Designing a nanobody against a recombinase catalytic domain

The target is a resolvase/invertase-type recombinase catalytic domain-containing protein from Actinomycetes, possibly just one domain of it: MTSIVGYARVSTREQNPAAQEAELRAAGAMRVFVDRGESSRVRDRPQWIACLDYLREGDTLVVRRLDRIAGSEKMAIETINDLAERGVNIRSLSEPDIDTTTPMGRALFGIVAVFAQLRVDRG

The starting binder is a nanobody (VHH), numbered sequentially along its chain: QVKLEESGGGLVQAGGSLRLSCAASGSTSGVSYMGWFRQAPGKEREFVADISLKSGSAYYADSVKGRFTIYRDNYKNTVYLQMNSLKPEDTAVYYCNAAERKRSIDYWGQGTQVTVSS

Folding the sequences together gives this model.
Amino acid sequence: MTSIVGYARVSTREQNPAAQEAELRAAGAMRVFVDRGESSRVRDRPQWIACLDYLREGDTLVVRRLDRIAGSEKMAIETINDLAERGVNIRSLSEPDIDTTTPMGRALFGIVAVFAQLRVDRG
Amino acid sequence: QVKLEESGGGLVQAGGSLRLSCAASGSTSGVSYMGWFRQAPGKEREFVADISLKSGSAYYADSVKGRFTIYRDNYKNTVYLQMNSLKPEDTAVYYCNAAERKRSIDYWGQGTQVTVSS
Repeated sequence: MTSIVGYARVSTREQNPAAQEAELRAAGAMRVFVDRGESSRVRDRPQWIACLDYLREGDTLVVRRLDRIAGSEKMAIETINDLAERGVNIRSLSEPDIDTTTPMGRALFGIVAVFAQLRVDRG
Repeated sequence: QVKLEESGGGLVQAGGSLRLSCAASGSTSGVSYMGWFRQAPGKEREFVADISLKSGSAYYADSVKGRFTIYRDNYKNTVYLQMNSLKPEDTAVYYCNAAERKRSIDYWGQGTQVTVSS
């Protein structure tokens, strides 16, 4: 059985902390893992770690924005590549071109990843 | 192989309570999550609740949040679903699920009928 799984990261100062979770559920997420805090570092995100352990081949991870899962473009691309190797799709609600469930989204992500790798190699 | 045995279903009036039990036996060491799904006649099977066997963290579908509680027995491979404030729309066959998430393997019980009369 494949699942749509949401991940949210919300500020401790957020006036409506449930809003991000509600958006992800409306997008089809069966469940949502929520971290509260400002930091994007993995050690500060126990629910992100739980989310990665929950995800399996055929699942789709849904996030509001890619900055919810990574603090940098490089980290975001690495995360998406790691998920793809596990057979896990990703969709971003605010960045609709980031949708590895579609052929267009997979093609677009492949192009972005190649360019990001070229920038890393040059320094 | 993991074998799941559900119990605790039955007929109850609206506003009443039931507790479902699911006992897991066999090669359970790889099971990371246990939970409940339900299926009403003519509808697809839907998620109700699950619990991490590692952390004890529970998650609920919106339709049951605040009314249902999932919990585990620390010394047994048994998971319970306490269902309070039952409504006729909760009428369904309830299926226990055990998941080896790392291996993408699901185990299912035979189902137990819950019927809530108005």

The target site spans helices (Glu21, Arg25, Gln47, Ala50, Asp53, Tyr54), strands (Arg31, Val32, Phe33) and loops (Met1, Thr2, Met30, Arg56, Glu57). Initially, the binder's CDR1 meets Tyr54, its CDR2 meets Glu21, Arg25, Arg31, Val32 and Tyr54, and its CDR3 lies near Arg56, while its framework covers Met1 and Met30. All structures and effects on binding here are computed, not measured. Replacements are always in the binder.

1. Problem: This CDR3 mutant has proline in place of both Ala99 and Arg101, and tyrosine in place of Ile105. Ala99 has no steady contact, and Ile105 grazes target Arg56. Arg101 packs against target Tyr54 and Arg56, hydrogen-bonds to the Tyr54 backbone and pairs with target Asp59. Do the replacements tend to improve or spoil predicted binding? Solution: They tend to improve it, and the mutant becomes the running best. Pro99 packs against Arg56 and the Tyr105 backbone hydrogen-bonds to it, though Pro101 loses contact and binder Asp50 loses its bond to Tyr54. Stiffening the loop and removing a positive charge beside Arg56 may both help.

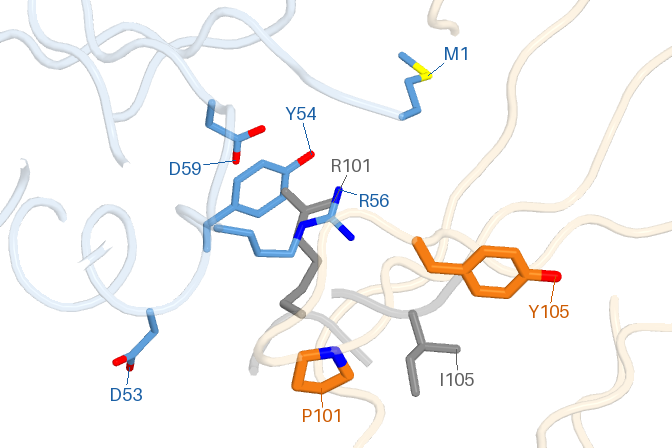
Proline in place of Arg101 and tyrosine in place of Ile105 near target Tyr54, Arg56 and Asp59, with old side chains gray, new ones orange and target residues blue. Only one of the repeated predictions is pictured each time, with dashes for its possible hydrogen bonds; the description keeps to bonds found in a majority of the models.

2. Problem: Take phenylalanine in place of Tyr33 (CDR1), aspartate in place of Tyr59 (CDR2) and aspartate in place of Glu100 (CDR3). Tyr33 rests on target Phe33 and Tyr54, and Glu100 skims Arg56. Tyr59 hydrogen-bonds to target Glu21 and Arg25 and covers Arg31 and Val32. Would this mutant outcompete the running best? Solution: No, it is predicted to lose heavily, with no reliable binding position. One suspect is Asp59, which removes a ring and could bring negative charge near Glu21.

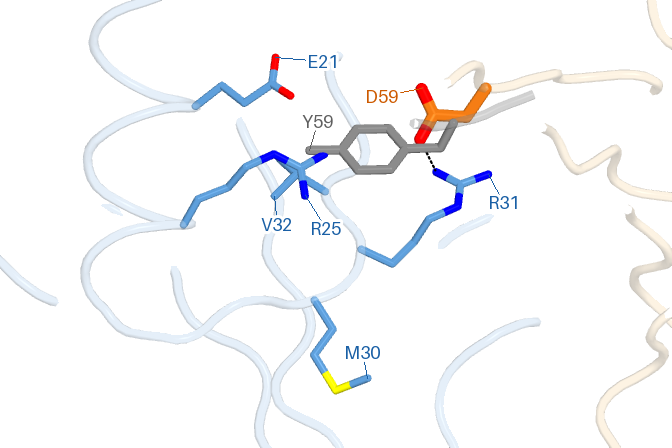
Aspartate in place of Tyr59, with target Glu21, Arg25, Arg31 and Val32.

3. Problem: Consider glycine in place of Tyr33, methionine in place of Tyr105 and alanine in place of Asp106. Tyr33 lies against target Phe33 and Tyr54, while target Arg56 bonds to the Tyr105 backbone and forms a salt bridge with Asp106. Is binding expected to be tighter or looser? Solution: Much looser in the prediction, and the placement is uncertain. Stripping away an aromatic ring and a charge partner probably weakens separate parts of the interface at once.

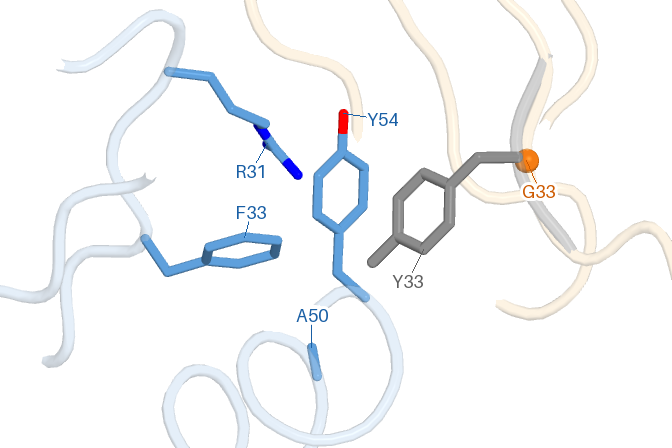
Glycine in place of Tyr33, overlaid on the earlier pose, with target Arg31, Phe33, Ala50 and Tyr54.

4. Problem: Try phenylalanine in place of Tyr33, which contacts target Phe33 and Tyr54, and tyrosine in place of Glu100, which only brushes Arg56. Is this a better binder than the running best? Solution: Yes, it is the better predicted binder and is carried forward. The new phenylalanine also reaches target Ala50 and Asp53, although binder Asp50 stops packing against Arg31. Tyr100 still only brushes Arg56. A ring without a hydroxyl may sit more snugly in this largely nonpolar patch, but either replacement could be responsible.

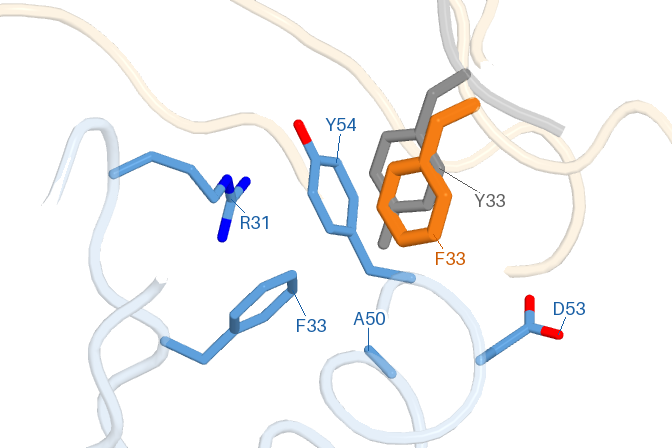
Phenylalanine in place of Tyr33, with target Phe33, Ala50, Asp53 and Tyr54.

5. Problem: This mutant has tyrosine in place of Phe33, aspartate in place of Pro99 and glutamate in place of Tyr100. Binder Phe33 touches target Phe33, Ala50, Asp53 and Tyr54; Pro99 rests on Tyr54 and Arg56; Tyr100 hardly meets Arg56. What is the predicted effect on binding? Solution: Strongly negative, with no dependable complex. The mutant undoes the previous gain, and Asp99 may also disturb the loop shape set by proline.

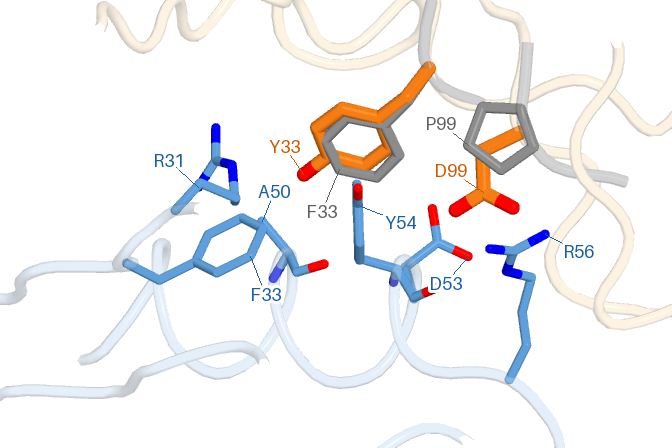
Tyrosine in place of Phe33 and aspartate in place of Pro99, overlaid on the earlier pose, with target Phe33, Tyr54 and Arg56.

6. Problem: Take serine in place of Lys54 (CDR2), aspartate in place of Pro99 and glycine in place of Ser104 (CDR3). Lys54 pairs with target Asp53, Pro99 lies against target Tyr54 and Arg56, and Ser104 bonds backbone to backbone with target Met1. What does this do to computed affinity? Solution: It lowers it sharply, leaving the binding position unresolved. Serine cannot form the salt bridge, and gaining glycine while losing proline probably loosens CDR3.

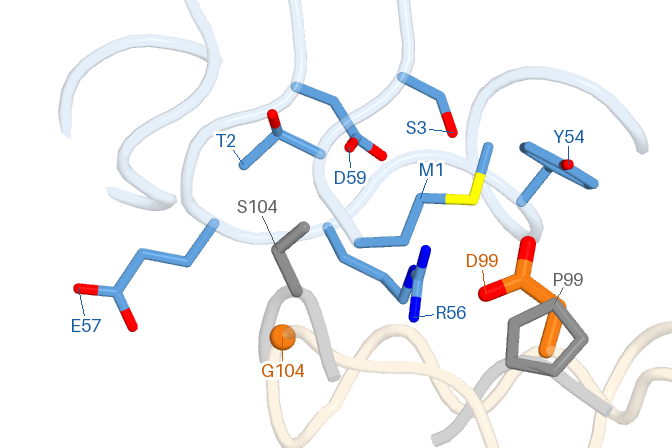
Glycine in place of Ser104 and aspartate in place of Pro99, overlaid on the earlier pose, with target Met1, Tyr54 and Arg56.

7. Problem: The sole replacement is tryptophan in place of Phe33, whose ring sits among target Phe33, Ala50, Asp53 and Tyr54. Does it tend to improve or spoil predicted binding? Solution: It tends to spoil it badly, and no convincing arrangement emerges. The patch accommodates a single ring, so the fused rings of tryptophan are probably too bulky.

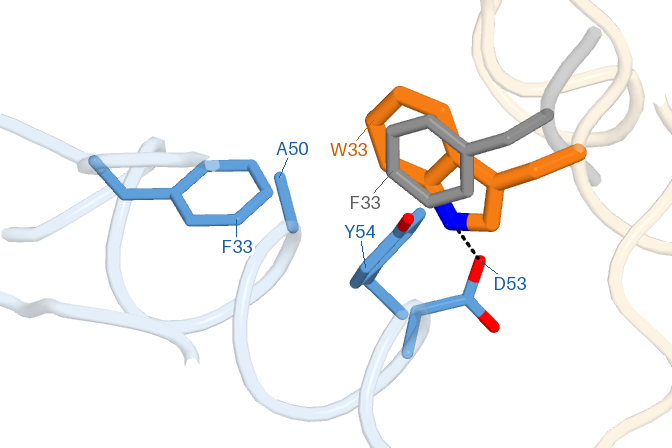
Tryptophan in place of Phe33, with target Phe33, Ala50, Asp53 and Tyr54.

8. Problem: Consider tyrosine in place of Phe33, glycine in place of Pro99 and isoleucine in place of Tyr105. Phe33 occupies the patch around target Ala50, Pro99 touches target Tyr54 and Arg56, and the Tyr105 backbone bonds to Arg56. Would this mutant outcompete the running best? Solution: No, it is expected to fall far behind. Tyr33 keeps only Tyr54, and neither Gly99 nor Ile105 holds a steady contact. Binder Asp50 regains packing against Arg31, while Tyr59 loses packing against Glu21. Since isoleucine has the same backbone groups as tyrosine, the lost bond suggests a shifted loop.

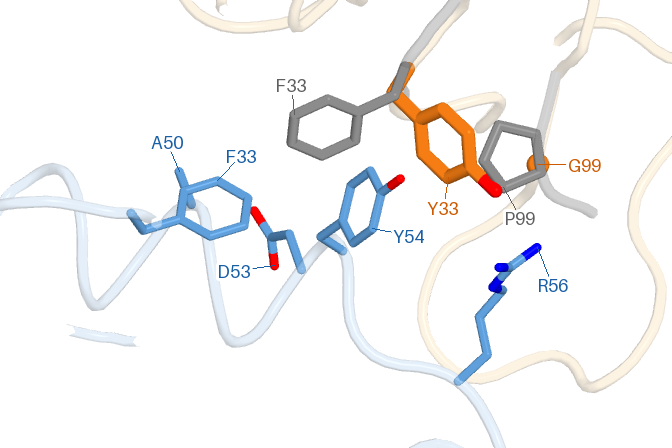
Tyrosine in place of Phe33 and glycine in place of Pro99, with target Phe33, Ala50, Tyr54 and Arg56.

9. Problem: Try just tyrosine in place of Phe33 and aspartate in place of Pro99. Both original residues touch target Tyr54, with Phe33 also covering the Ala50 patch and Pro99 meeting Arg56. Is binding expected to be tighter or looser? Solution: Far looser in the prediction, with no trustworthy placement. Earlier designs hold their position with Tyr33, so suspicion falls on Asp99. Its charge may suit this spot poorly despite the nearby arginine, though it is never tested alone.

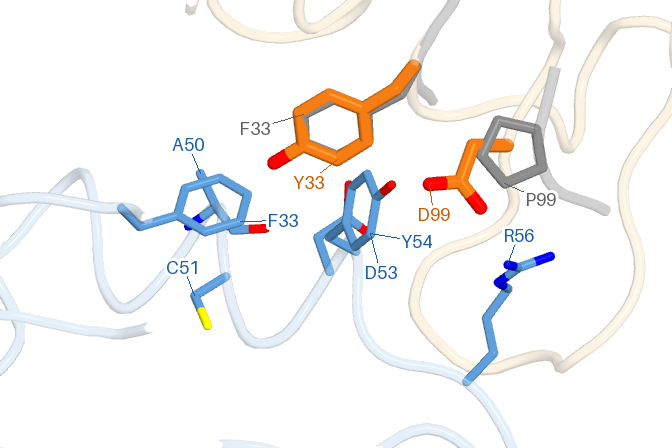
Tyrosine in place of Phe33 and aspartate in place of Pro99, overlaid on the earlier pose, with target Ala50, Asp53, Tyr54 and Arg56.

10. Problem: This mutant has tyrosine in place of Ser32 (CDR1), isoleucine in place of Lys54 and phenylalanine in place of Ser104. Ser32 hydrogen-bonds to target Asp53, Lys54 pairs with that same acid, and Ser104 bonds to the target Met1 backbone. Is it a better binder than the running best? Solution: No, it is a much poorer predicted binder, and its docking is uncertain. Asp53 probably loses its polar partners, and the new rings may crowd the interface.

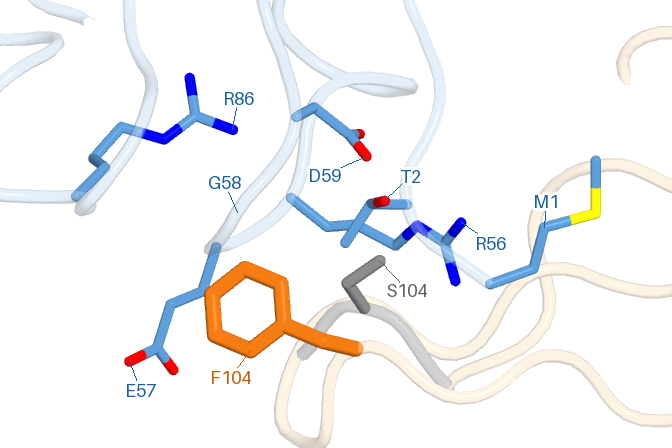
Phenylalanine in place of Ser104, overlaid on the earlier pose, with target Met1, Thr2, Arg56 and Glu57.

11. Problem: Take threonine in place of Arg103, a CDR3 residue that forms a salt bridge with target Glu57. What is the predicted effect on binding? Solution: Positive. This mutant becomes the running best. The salt bridge goes, but the backbones of Thr103 and Tyr100 now hydrogen-bond to target Arg56, and Asp106 packs against target Met1. A small, uncharged side chain may let the loop settle around Arg56.

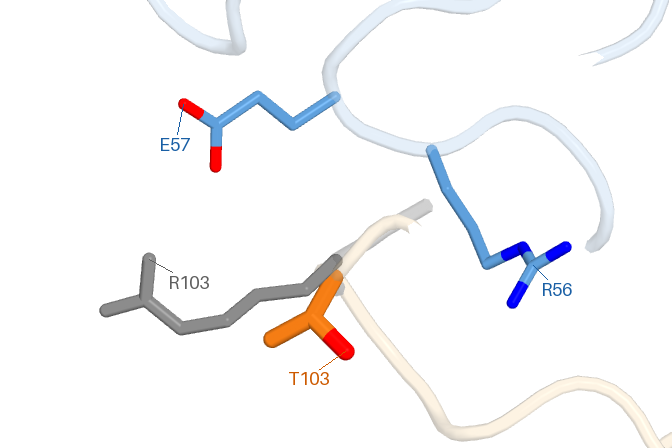
Threonine in place of Arg103, with target Arg56 and Glu57.

12. Problem: Consider isoleucine in place of Ser104, whose backbone bonds to that of target Met1. What does it do to computed affinity? Solution: It lowers it greatly. Ile104 keeps the bond and adds packing against target Glu57, but Tyr100 and Thr103 lose their bonds to Arg56, and Asp106 loses its bond to Met1. The loop's shape may depend on serine's particular size and polarity, so a local gain costs contacts nearby.

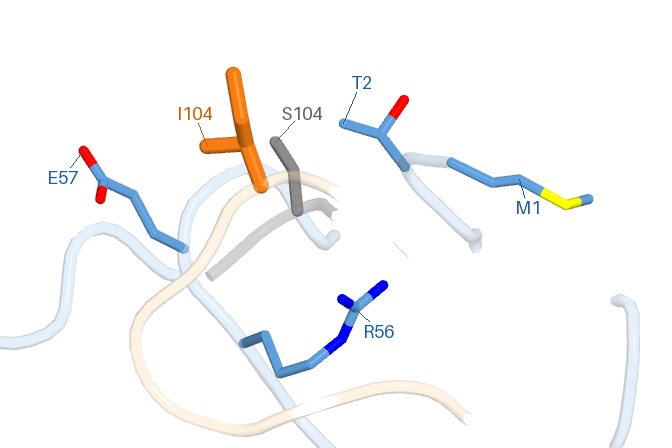
Isoleucine in place of Ser104, with target Met1, Arg56 and Glu57.

13. Problem: Try phenylalanine in place of Tyr59 and methionine in place of Asp106. Tyr59 hydrogen-bonds to target Glu21 and packs against Glu21, Arg31 and Val32. Asp106 pairs with target Arg56 and both touches and hydrogen-bonds to Met1. Do these tend to improve or spoil predicted binding? Solution: They tend to spoil it severely, and no credible complex forms. Losing the hydroxyl and the carboxylate probably removes polar anchors, though their shares cannot be separated.

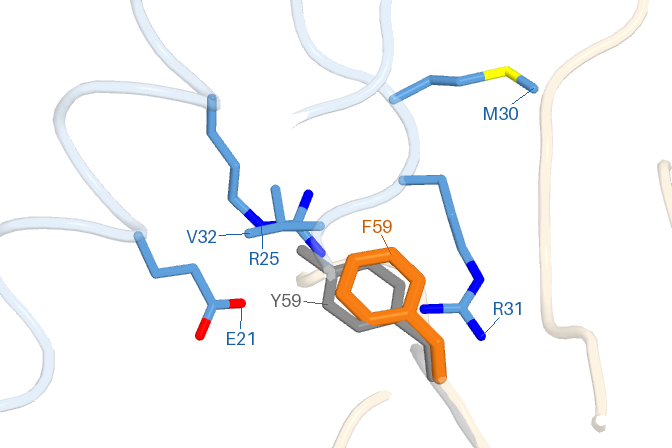
Phenylalanine in place of Tyr59, with target Glu21, Arg25, Arg31 and Val32.

14. Problem: This mutant has phenylalanine in place of Ser32, which hydrogen-bonds to target Asp53, and histidine in place of Thr103, whose backbone bonds to target Arg56. Would it outcompete the running best? Solution: No, it is predicted to lose by a wide margin. Phe32 merely leans on Asp53, and His103 has no steady contact. Binder Phe37, Tyr59 and Asp62 also lose contacts with target Met1, Val32 and Arg25, respectively, suggesting that the added bulk shifts the whole nanobody.

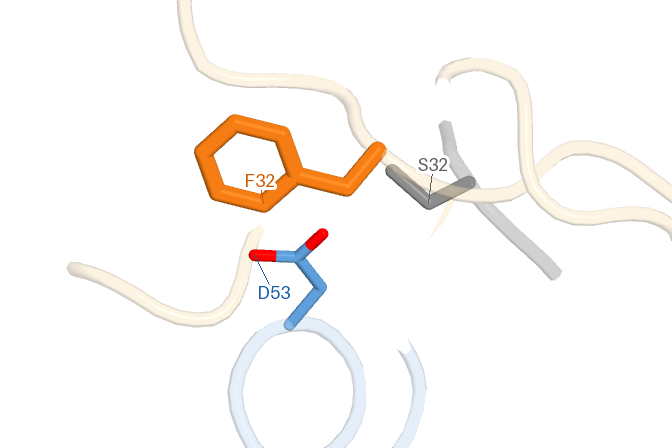
Phenylalanine in place of Ser32, with target Asp53.

15. Problem: Take tryptophan in place of Tyr59 and lysine in place of Tyr100. Tyr59 bonds to target Glu21 and covers Arg31 and Val32, while the Tyr100 backbone bonds to target Arg56. Is binding expected to be tighter or looser? Solution: Much looser in the prediction, with the binder's position in doubt. Tryptophan lacks tyrosine's hydroxyl, and lysine may repel Arg56; either could explain the loss.

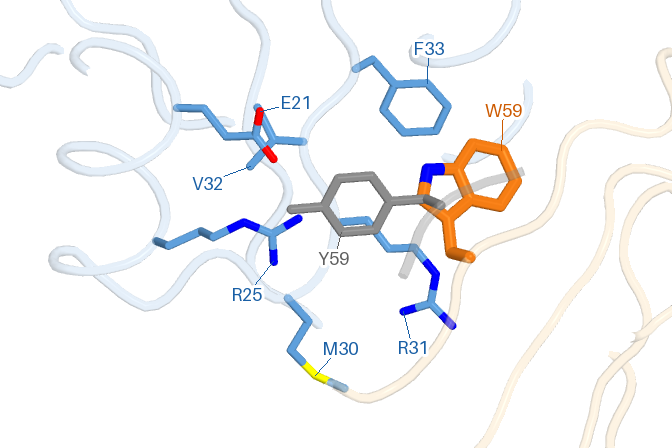
Tryptophan in place of Tyr59, with target Glu21, Arg25, Arg31 and Val32.

The overall best is mutant 11, which carries Phe33, Pro99, Tyr100, Pro101, Thr103 and Tyr105. It is predicted to bind far better than the start, with a confidently modelled interface.

Final sequence: QVKLEESGGGLVQAGGSLRLSCAASGSTSGVSFMGWFRQAPGKEREFVADISLKSGSAYYADSVKGRFTIYRDNYKNTVYLQMNSLKPEDTAVYYCNAPYPKTSYDYWGQGTQVTVSS

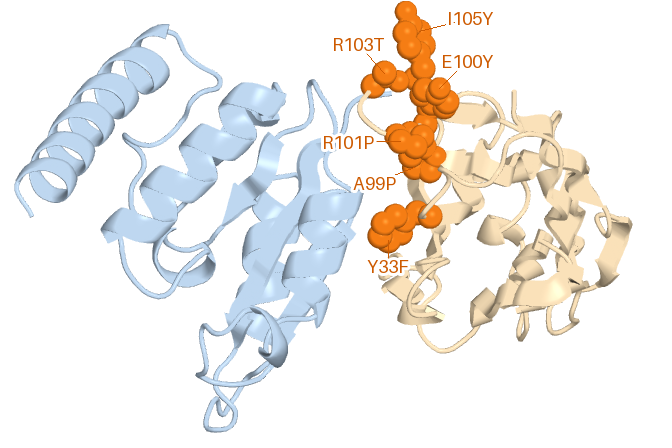
The final complex, with the target pale blue, the binder pale orange and side chains that differ from the start as orange spheres.

Against this target, the predictions favor a CDR3 that surrounds target Arg56 with packing from Pro99, backbone hydrogen bonds from Tyr100, Thr103 and Tyr105, and a salt bridge from Asp106. Binder Ser104 and Asp106 also hold target Met1, and framework Phe37, Phe47 and Trp108 cover the target's methionines.

They favor phenylalanine at binder position 33, against target Phe33, Ala50 and Tyr54, and tyrosine at 59, offering a hydroxyl to Glu21 and a ring to Arg31 and Val32. The best design also keeps polar Ser32 and positive Lys54 facing target Asp53, and acidic Asp50 and Asp62 facing Arg31 and Arg25. Support for most of these positions comes from contacts or combined replacements.

The clearest things to avoid are tryptophan at 33 and isoleucine at 104, each predicted to do great harm alone, while threonine is preferred to arginine at 103. Less certainly, the predictions disfavor aspartate or glycine at 99, rings at 32, and giving up Tyr59 or Asp106.